Designing a minibinder against a DUF4402 domain-containing protein

The binder covers an exposed strand edge near the target's N terminus, along with a neighbouring patch of mostly hydrophobic strand and loop residues. The target is a DUF4402 domain-containing protein from a Nitrosomonadales bacterium, possibly just one domain of it, and the binder is a 63-residue minibinder. All the structures and binding outcomes here are computed, and none is measured.

Target sequence: MSYSQPQQITYTTGAITTTAAAVTLPIRGPKGKQGRLRDVIARCTTAHVLGSTPTELKIGLSGTLTAYGDFLPAAMAASTATTLTDLPGASVLGTTVIPADTVVLLTTVANATGSPAGVITYDVIIDWF

Starting binder: MDEPERLLRITIPLMAKGQPLTVQITQPAEGGSPEEQQQQLQELLREHRDDFEEFYEDFFKDL

This is the structural model for those sequences.
């Protein structure tokens, strides 16, 4: 075990169609290491068009899906990427420690109304120490 | 004269709860020789194999 070295892990989802059913994707860091969320990037392959409800990525725990963050991608052109900002009033990225051996859930929401469109891949970047 | 530290990097395509997930792990190398760095890379892979066998359904693709 390389205990003295931080490990940065990027968790890249598959393509998520914004009109599809909610996806919940469990992730975990290296055994025994704590984590801090460093960045979340939305990458559109098909242009993201907002519907009546926001497109949303939650990062958290089974009891609190937004414990580590709550991200709303804006409308985006095809073949573009942007760093997402946590919702106002939420914790600043990198301040909340993810305890060792914690299963973290990446959760999308179904976005059904108002003619939404788009295909998004998320990169979730966590430093494990 | 300092050289920049080299990075060990592995990329693992896998499935989590039936959903595709690609995991890219990056860590600074702790030594400079190619032999030392290769051993560090193999250790990094072995460490994550053990963790991944406990948690993810389908973590190996020809590794």
């Amino acid at each position: 075990m390389s205990y003295s070295q931080p490990q940065q892990i990027t968790y890249t989802t598959g393509a998520i169609t914004t009109t599809a059913a909610a996806v919940t994707l469990p992730i975990r860091g290296p055994k025994g290491k704590q984590g801090r969320l460093r960045d979340v990037i939305a990458r559109c392959t098909t242009a993201h068009v907002l519907g009546s409800t926001p497109t949303e990525l939650k990062i958290g725990l089974s009891g609190t899906l937004t414990a580590y963050g709550d991200f709303l991608p804006a409308a985006m052109a095809a073949s573009t990427a942007t760093t997402l900002t946590d919702l106002p009033g939420a914790s600043v990225l990198g301040t909340t420690v993810i305890p060792a051996d914690t299963v973290v859930l990446l959760t999308t929401v179904a976005n059904a109304t108002g003619s939404p469109a788009g295909v998004i891949t998320y990169d979730v970047i966590i430093d494990w120490f | 004269m300092d050289e920049p530290e080299r990075l060990l990097r592995i990329t693992i395509p896998l499935m989590a709860k039936g959903q595709p997930l690609t995991v890219q792990i990056t860590q600074p190398a702790e030594g400079g020789s190619p032999e030392e760095q290769q051993q560090q890379l193999q250790e990094l892979l072995r460490e994550h194999r053990d963790d991944f066998e406990e948690f993810y359904e389908d973590f190996f693709k020809d590794l």

At the start, the binder's second strand pairs with the target edge: binder Pro20, Thr22, Gln24 and Thr26 make backbone hydrogen bonds to target Gly14, Thr12, Thr10 and Gln8, respectively. The binder's helix lies over the neighbouring patch, around target Pro26 to Lys31. Every mutation is in the binder, and each mutant is compared with the parent sequence, meaning the best design so far.

The first mutant, p.Lys17Tyr+p.Pro28Asp, is predicted to be tolerated, with no real change. In a binder loop, Tyr17 rests on target Pro26 as the lysine did, while strand position 28 only grazes target Gln5 as aspartate. Binder Tyr56 picks up a hydrogen bond to the backbone of target Pro26, to no evident benefit. The parent sequence stays.

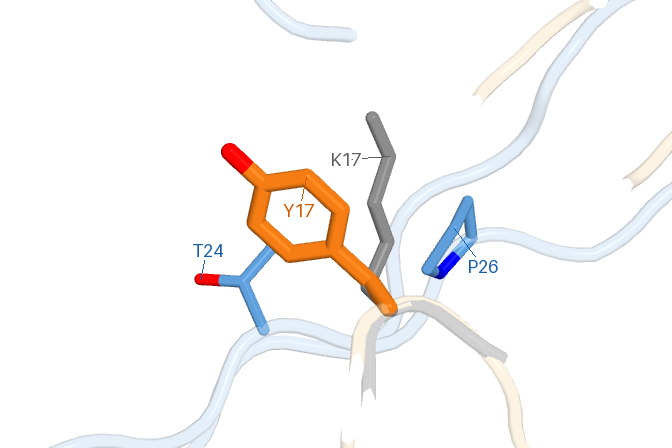
The p.Lys17Tyr mutation near target Thr24 and Pro26, with the old side chain in gray, the new one in orange and target residues in blue. Each close-up shows one of several predicted models, with close polar atoms joined by dashes; the discussion ignores those that don't recur across predictions.

With p.Phe59Tyr, the result is a large predicted gain. Phe59, on the helix, has no lasting contact with the target, whereas Tyr59 lies against target Pro26 and Val103. Tyrosine keeps the ring and adds a hydroxyl, which may suit the partly exposed rim of a hydrophobic patch. The wider interface shifts too: binder Glu30 and Tyr56 gain hydrogen bonds to target Ser4 and the Pro26 backbone, and binder Phe52 meets target Tyr11, although binder Leu21 leaves target Ile27. This mutant becomes the parent sequence.

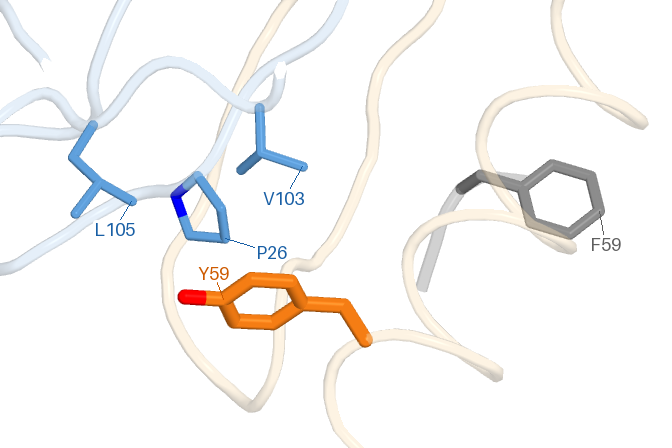
The p.Phe59Tyr mutation with target Pro26, Val103 and Leu105, the old binder laid onto the new pose.

Next, p.Glu47Lys+p.Phe55Thr is predicted to be severely damaging. Both sites are on the helix. Binder Phe55 spans target Pro26, Ile27, Arg28 and Val103, and the small, polar threonine reaches only Arg28. The charge reversal at binder position 47 also comes with loss of contact with target Met1. Uncovering the hydrophobic patch is a likely cost, though either mutation could contribute, and both are dropped.

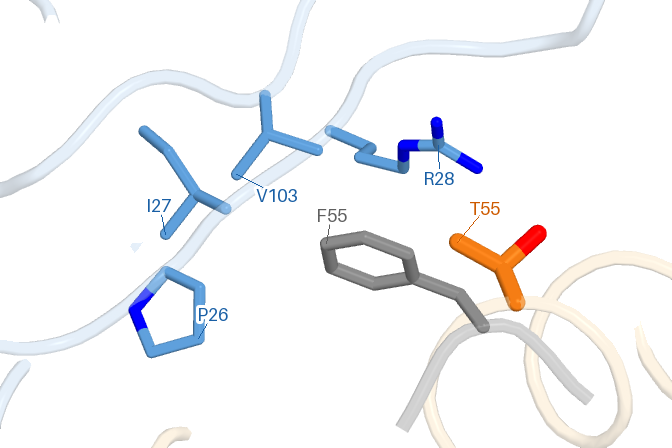
The p.Phe55Thr mutation with target Pro26, Ile27, Arg28 and Val103.

The mutant p.Ile25Val+p.Phe55Met is a much poorer predicted binder. On the binder strand, Val25 keeps the isoleucine's contacts with target Gln7 and Ile9. Binder Met55 holds target Ile27 and Arg28 but lets go of Pro26 and Val103. Methionine is hydrophobic, but a flexible chain may not cover the same area as a flat ring. The parent sequence is unchanged.

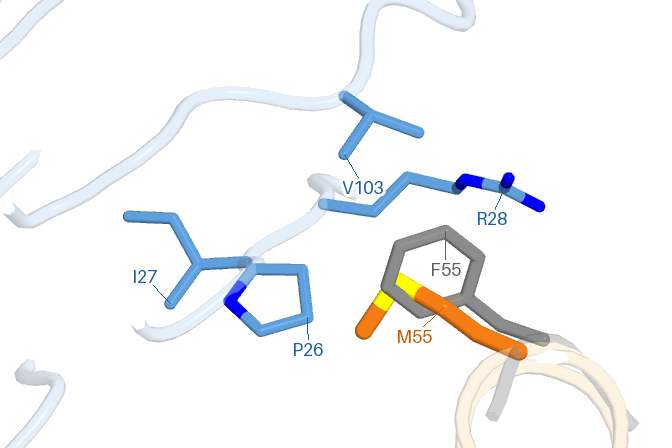
The p.Phe55Met mutation with target Pro26, Ile27, Arg28 and Val103.

On its own, p.Ile25Val is predicted to be neutral. Valine is a methylene shorter but still beta-branched and well suited to a strand, and it still sits against target Gln7 and Ile9. It is not adopted here, but it points to Met55 as the likely source of the previous loss.

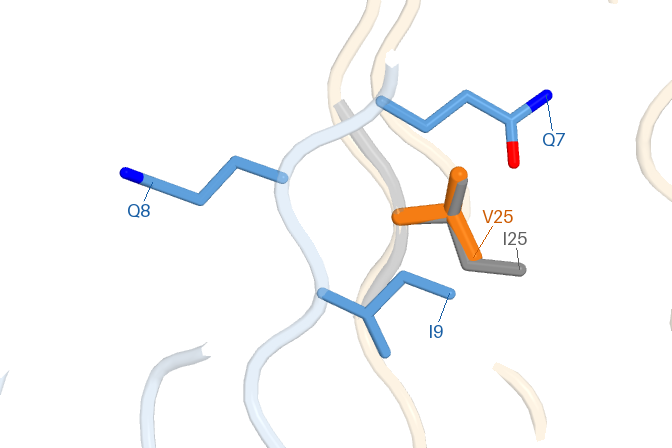
The p.Ile25Val mutation beside target Gln7, Gln8 and Ile9.

For p.Leu21Phe+p.Glu47Phe, there is a predicted loss. Binder Leu21 fits against target Tyr11 and Leu25; the bulkier phenylalanine keeps Leu25 but trades Tyr11 for Thr13. Binder Phe47 loses target Met1, and binder His48 no longer hydrogen bonds to target Gln7. A new salt bridge between binder Asp51 and target Arg28 apparently does not compensate. The two rings cannot be judged separately, and neither is kept.

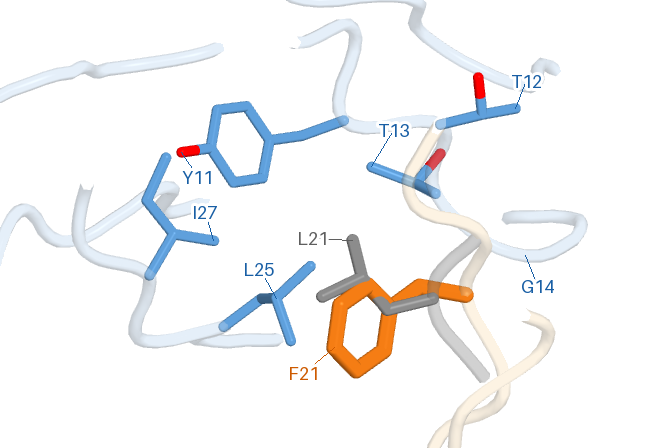
The p.Leu21Phe mutation among target Tyr11, Thr12, Thr13, Gly14, Leu25 and Ile27.

A large predicted loss follows p.Glu30Asp+p.Phe55Leu. From its loop, binder Glu30 hydrogen bonds to target Ser4 and Gln5, while aspartate makes no stable contact, perhaps because it is too short. Binder Leu55 retains target Ile27 and Val103 but misses Pro26 and Arg28. Both mutations strip away contacts, so the blame cannot be divided, and the parent sequence stands.

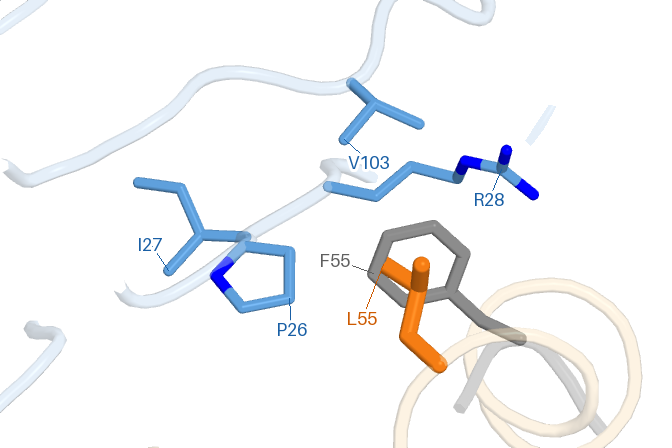
The p.Phe55Leu mutation with target Pro26, Ile27, Arg28 and Val103.

The pair p.Thr22Ile+p.Phe52Leu is predicted to be advantageous. Binder Ile22 keeps the threonine's backbone pairing with target Thr12, and on the helix Leu52 gives up the phenylalanine's contact with target Tyr11. These contacts do not explain the gain. Isoleucine might steady the strand, or leucine might fit better within the binder, but neither is tested alone. Both pass into the new parent sequence.

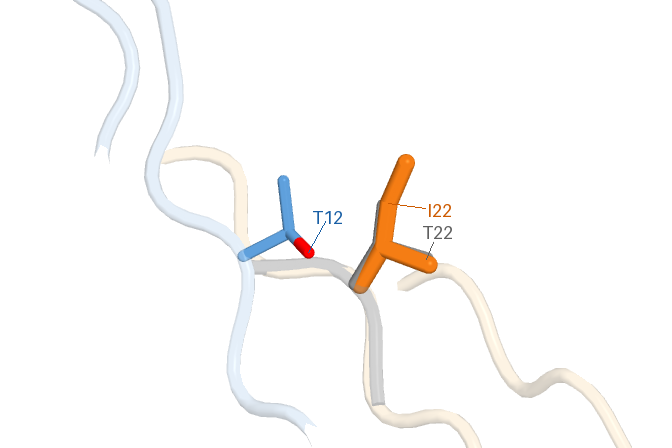
The p.Thr22Ile mutation opposite target Thr12.

Then p.Ile22Gln+p.Tyr59Phe gives a poorer predicted binder. Binder Gln22 still pairs with target Thr12. Binder Phe59 touches target Pro26 but no longer Val103, and binder Glu47 stops leaning on target Tyr3, which it contacts in the current parent sequence. This agrees with the earlier preference for tyrosine at 59, although glutamine's weaker strand propensity could also matter. Ile22 and Tyr59 remain.

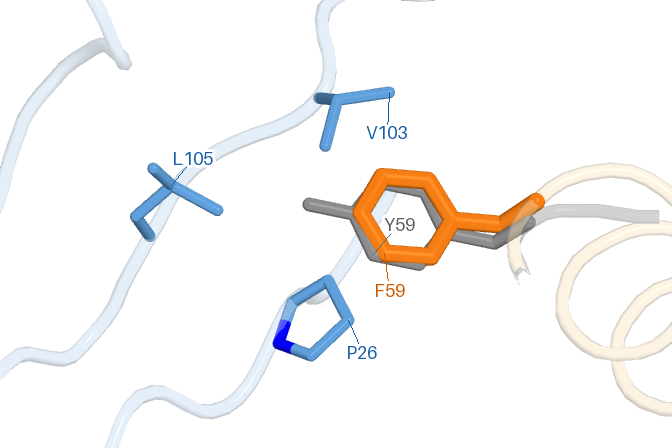
The p.Tyr59Phe mutation with target Pro26, Val103 and Leu105.

The combination p.Ala16Arg+p.Glu47Val is predicted to be strongly damaging. Ala16, on the binder's first strand, only brushes target Leu25, and arginine finds no steady partner. Binder Glu47 lies against target Met1 and Tyr3, with a backbone hydrogen bond to Tyr3; valine keeps only the packing on Tyr3. Binder Asp51 loses its hydrogen bond to that tyrosine too. A looser hold on the target's N terminus is a plausible cause, though the bulky arginine may share it. Neither is retained.

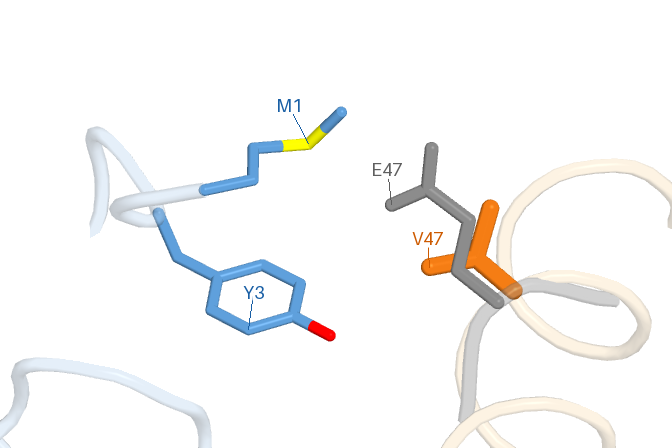
The p.Glu47Val mutation near target Met1 and Tyr3.

Introducing p.Ile25Thr+p.Tyr59Gln brings a steep predicted loss. Binder Thr25 keeps target Ile9 but loses Gln7, and binder Gln59 leaves both target Pro26 and Val103. Several contacts with the target's N-terminal loop go as well. Each mutation puts a smaller, more polar group against a hydrophobic surface, which probably weakens the packing. The parent sequence is kept.

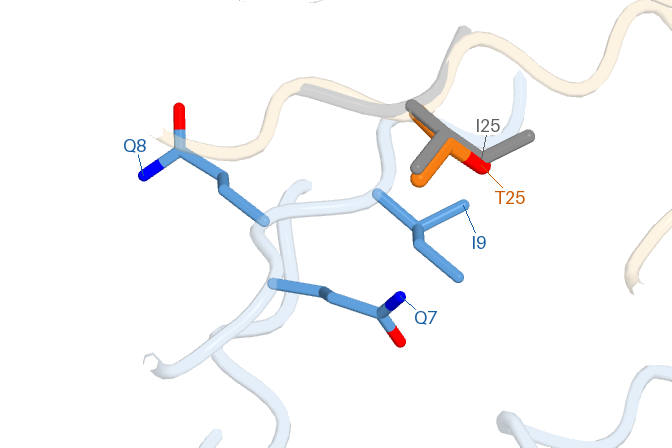
The p.Ile25Thr mutation beside target Gln7, Gln8 and Ile9.

The single mutation p.Asp51Asn is predicted to be damaging. Asp51, on the binder helix, packs against target Tyr3 and hydrogen bonds to it, while Asn51 has no persistent contact. The two side chains are almost the same size, so the carboxylate, a stronger hydrogen bond acceptor than the amide, may be what matters in this parent sequence. Asp51 stays.

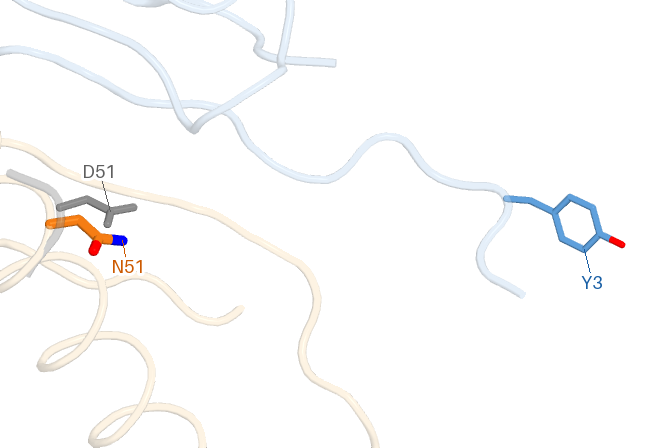
The p.Asp51Asn mutation near target Tyr3.

With p.Ile25Val+p.Pro28Arg, the design is a better predicted binder. Binder Val25 again keeps target Gln7 and Ile9, and binder Arg28 only skims target Gln5, so the contacts offer no clear reason. Valine alone was neutral in an earlier parent sequence, which hints at the arginine, perhaps because replacing proline relaxes the end of the strand. However, the mutant containing Asp28 showed no gain, and Arg28 is never isolated. Both mutations are carried forward.

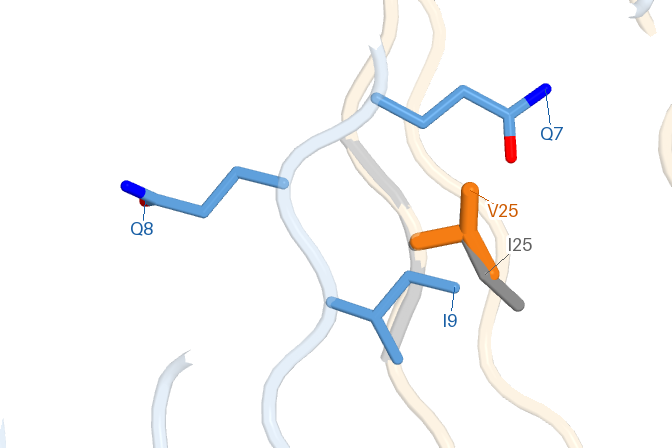
The p.Ile25Val mutation with target Gln7, Gln8 and Ile9.

On this new parent sequence, p.Asp51Asn+p.Asp58Glu is predicted to be tolerated, coming out about level. Binder Asn51 again loses target Tyr3 and only grazes the target stretch from Arg28 to Lys31. Binder Glu47 and His48 also lose Tyr3, and helix position 58 has no steady contact before or after. The contacts do not show why this costs so little. Glu58 or the changed background may compensate, so the value of Asp51 seems to depend on context. The pair is not adopted.

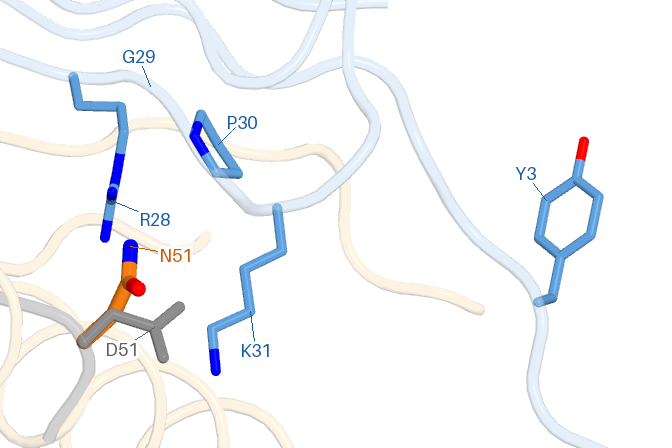
The p.Asp51Asn mutation with target Tyr3, Arg28, Gly29, Pro30 and Lys31.

The mutant p.Gln19Lys+p.Val25Pro is predicted to be very damaging. In the parent sequence, binder Gln19 rests on target Val23 and binder Val25 on target Gln7 and Ile9. The mutant cannot be placed on the target with confidence, so its contacts are unknown. Proline lacks a backbone NH and probably distorts the middle of the pairing strand, though an effect of the lysine cannot be excluded. Both are discarded.

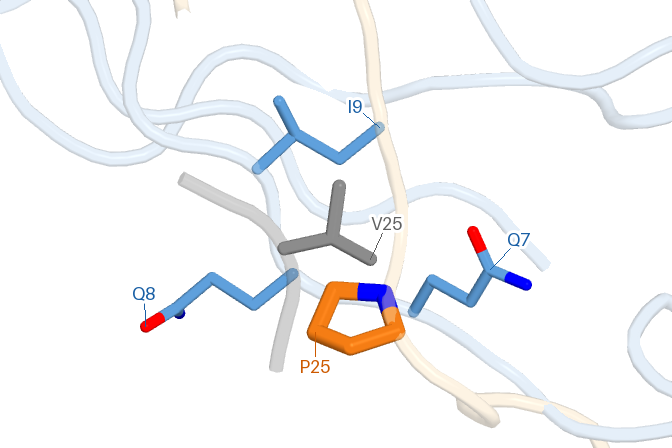
The p.Val25Pro mutation near target Gln7, Gln8 and Ile9, the mutant laid onto the earlier design's pose.

For p.Gln24Ile, the prediction is essentially no change. Binder Ile24 keeps the backbone pairing with target Thr10, and binder Glu47 gains a contact with target Met1. This position appears to work mainly through its backbone, which either residue supplies. Gln24 is retained.

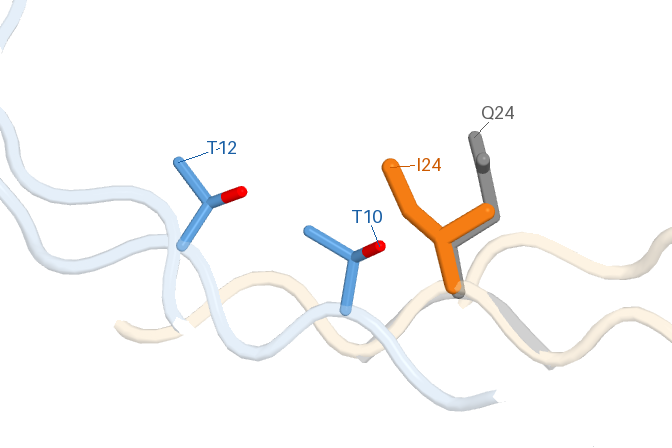
The p.Gln24Ile mutation opposite target Thr10 and Thr12.

The best design overall is therefore p.Thr22Ile+p.Ile25Val+p.Pro28Arg+p.Phe52Leu+p.Phe59Tyr. It is a far better predicted binder than the starting design, and its interface is modelled with confidence.

Final binder: MDEPERLLRITIPLMAKGQPLIVQVTQRAEGGSPEEQQQQLQELLREHRDDLEEFYEDYFKDL

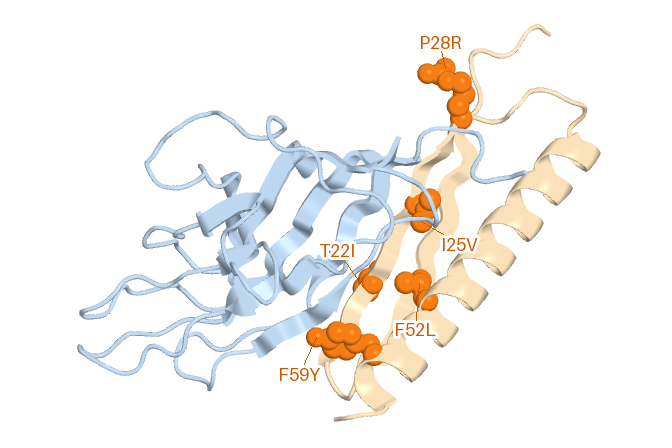
The whole final complex, with the target in pale blue, the binder in pale orange and the side chains that differ from the start as orange spheres.

The predictions favor a binder with an unbroken strand pairing through positions 20, 22, 24 and 26 with the target edge from Gln8 to Gly14. Binder position 24 accepts glutamine or isoleucine. Between the paired residues, they favor moderately sized hydrophobic side chains: leucine at 21 and valine at 23 against target Tyr11, and valine or isoleucine at 25 against target Ile9. Binder Ile22 with Leu52, and Arg28 with Val25, are favored as pairs, for reasons that remain uncertain.

On the helix, the predictions favor aromatic cover for the patch around target Pro26 and Val103, with phenylalanine at binder position 55 and tyrosine at 59, the clearest single improvement. The target's N-terminal loop appears to suit acidic partners, namely binder Glu30, Glu47 and, less consistently, Asp51. The changes to avoid, judging mostly from double mutants, are removing the ring at 55 or 59, shortening Glu30, replacing Glu47, enlarging Leu21, and putting threonine or proline at 25.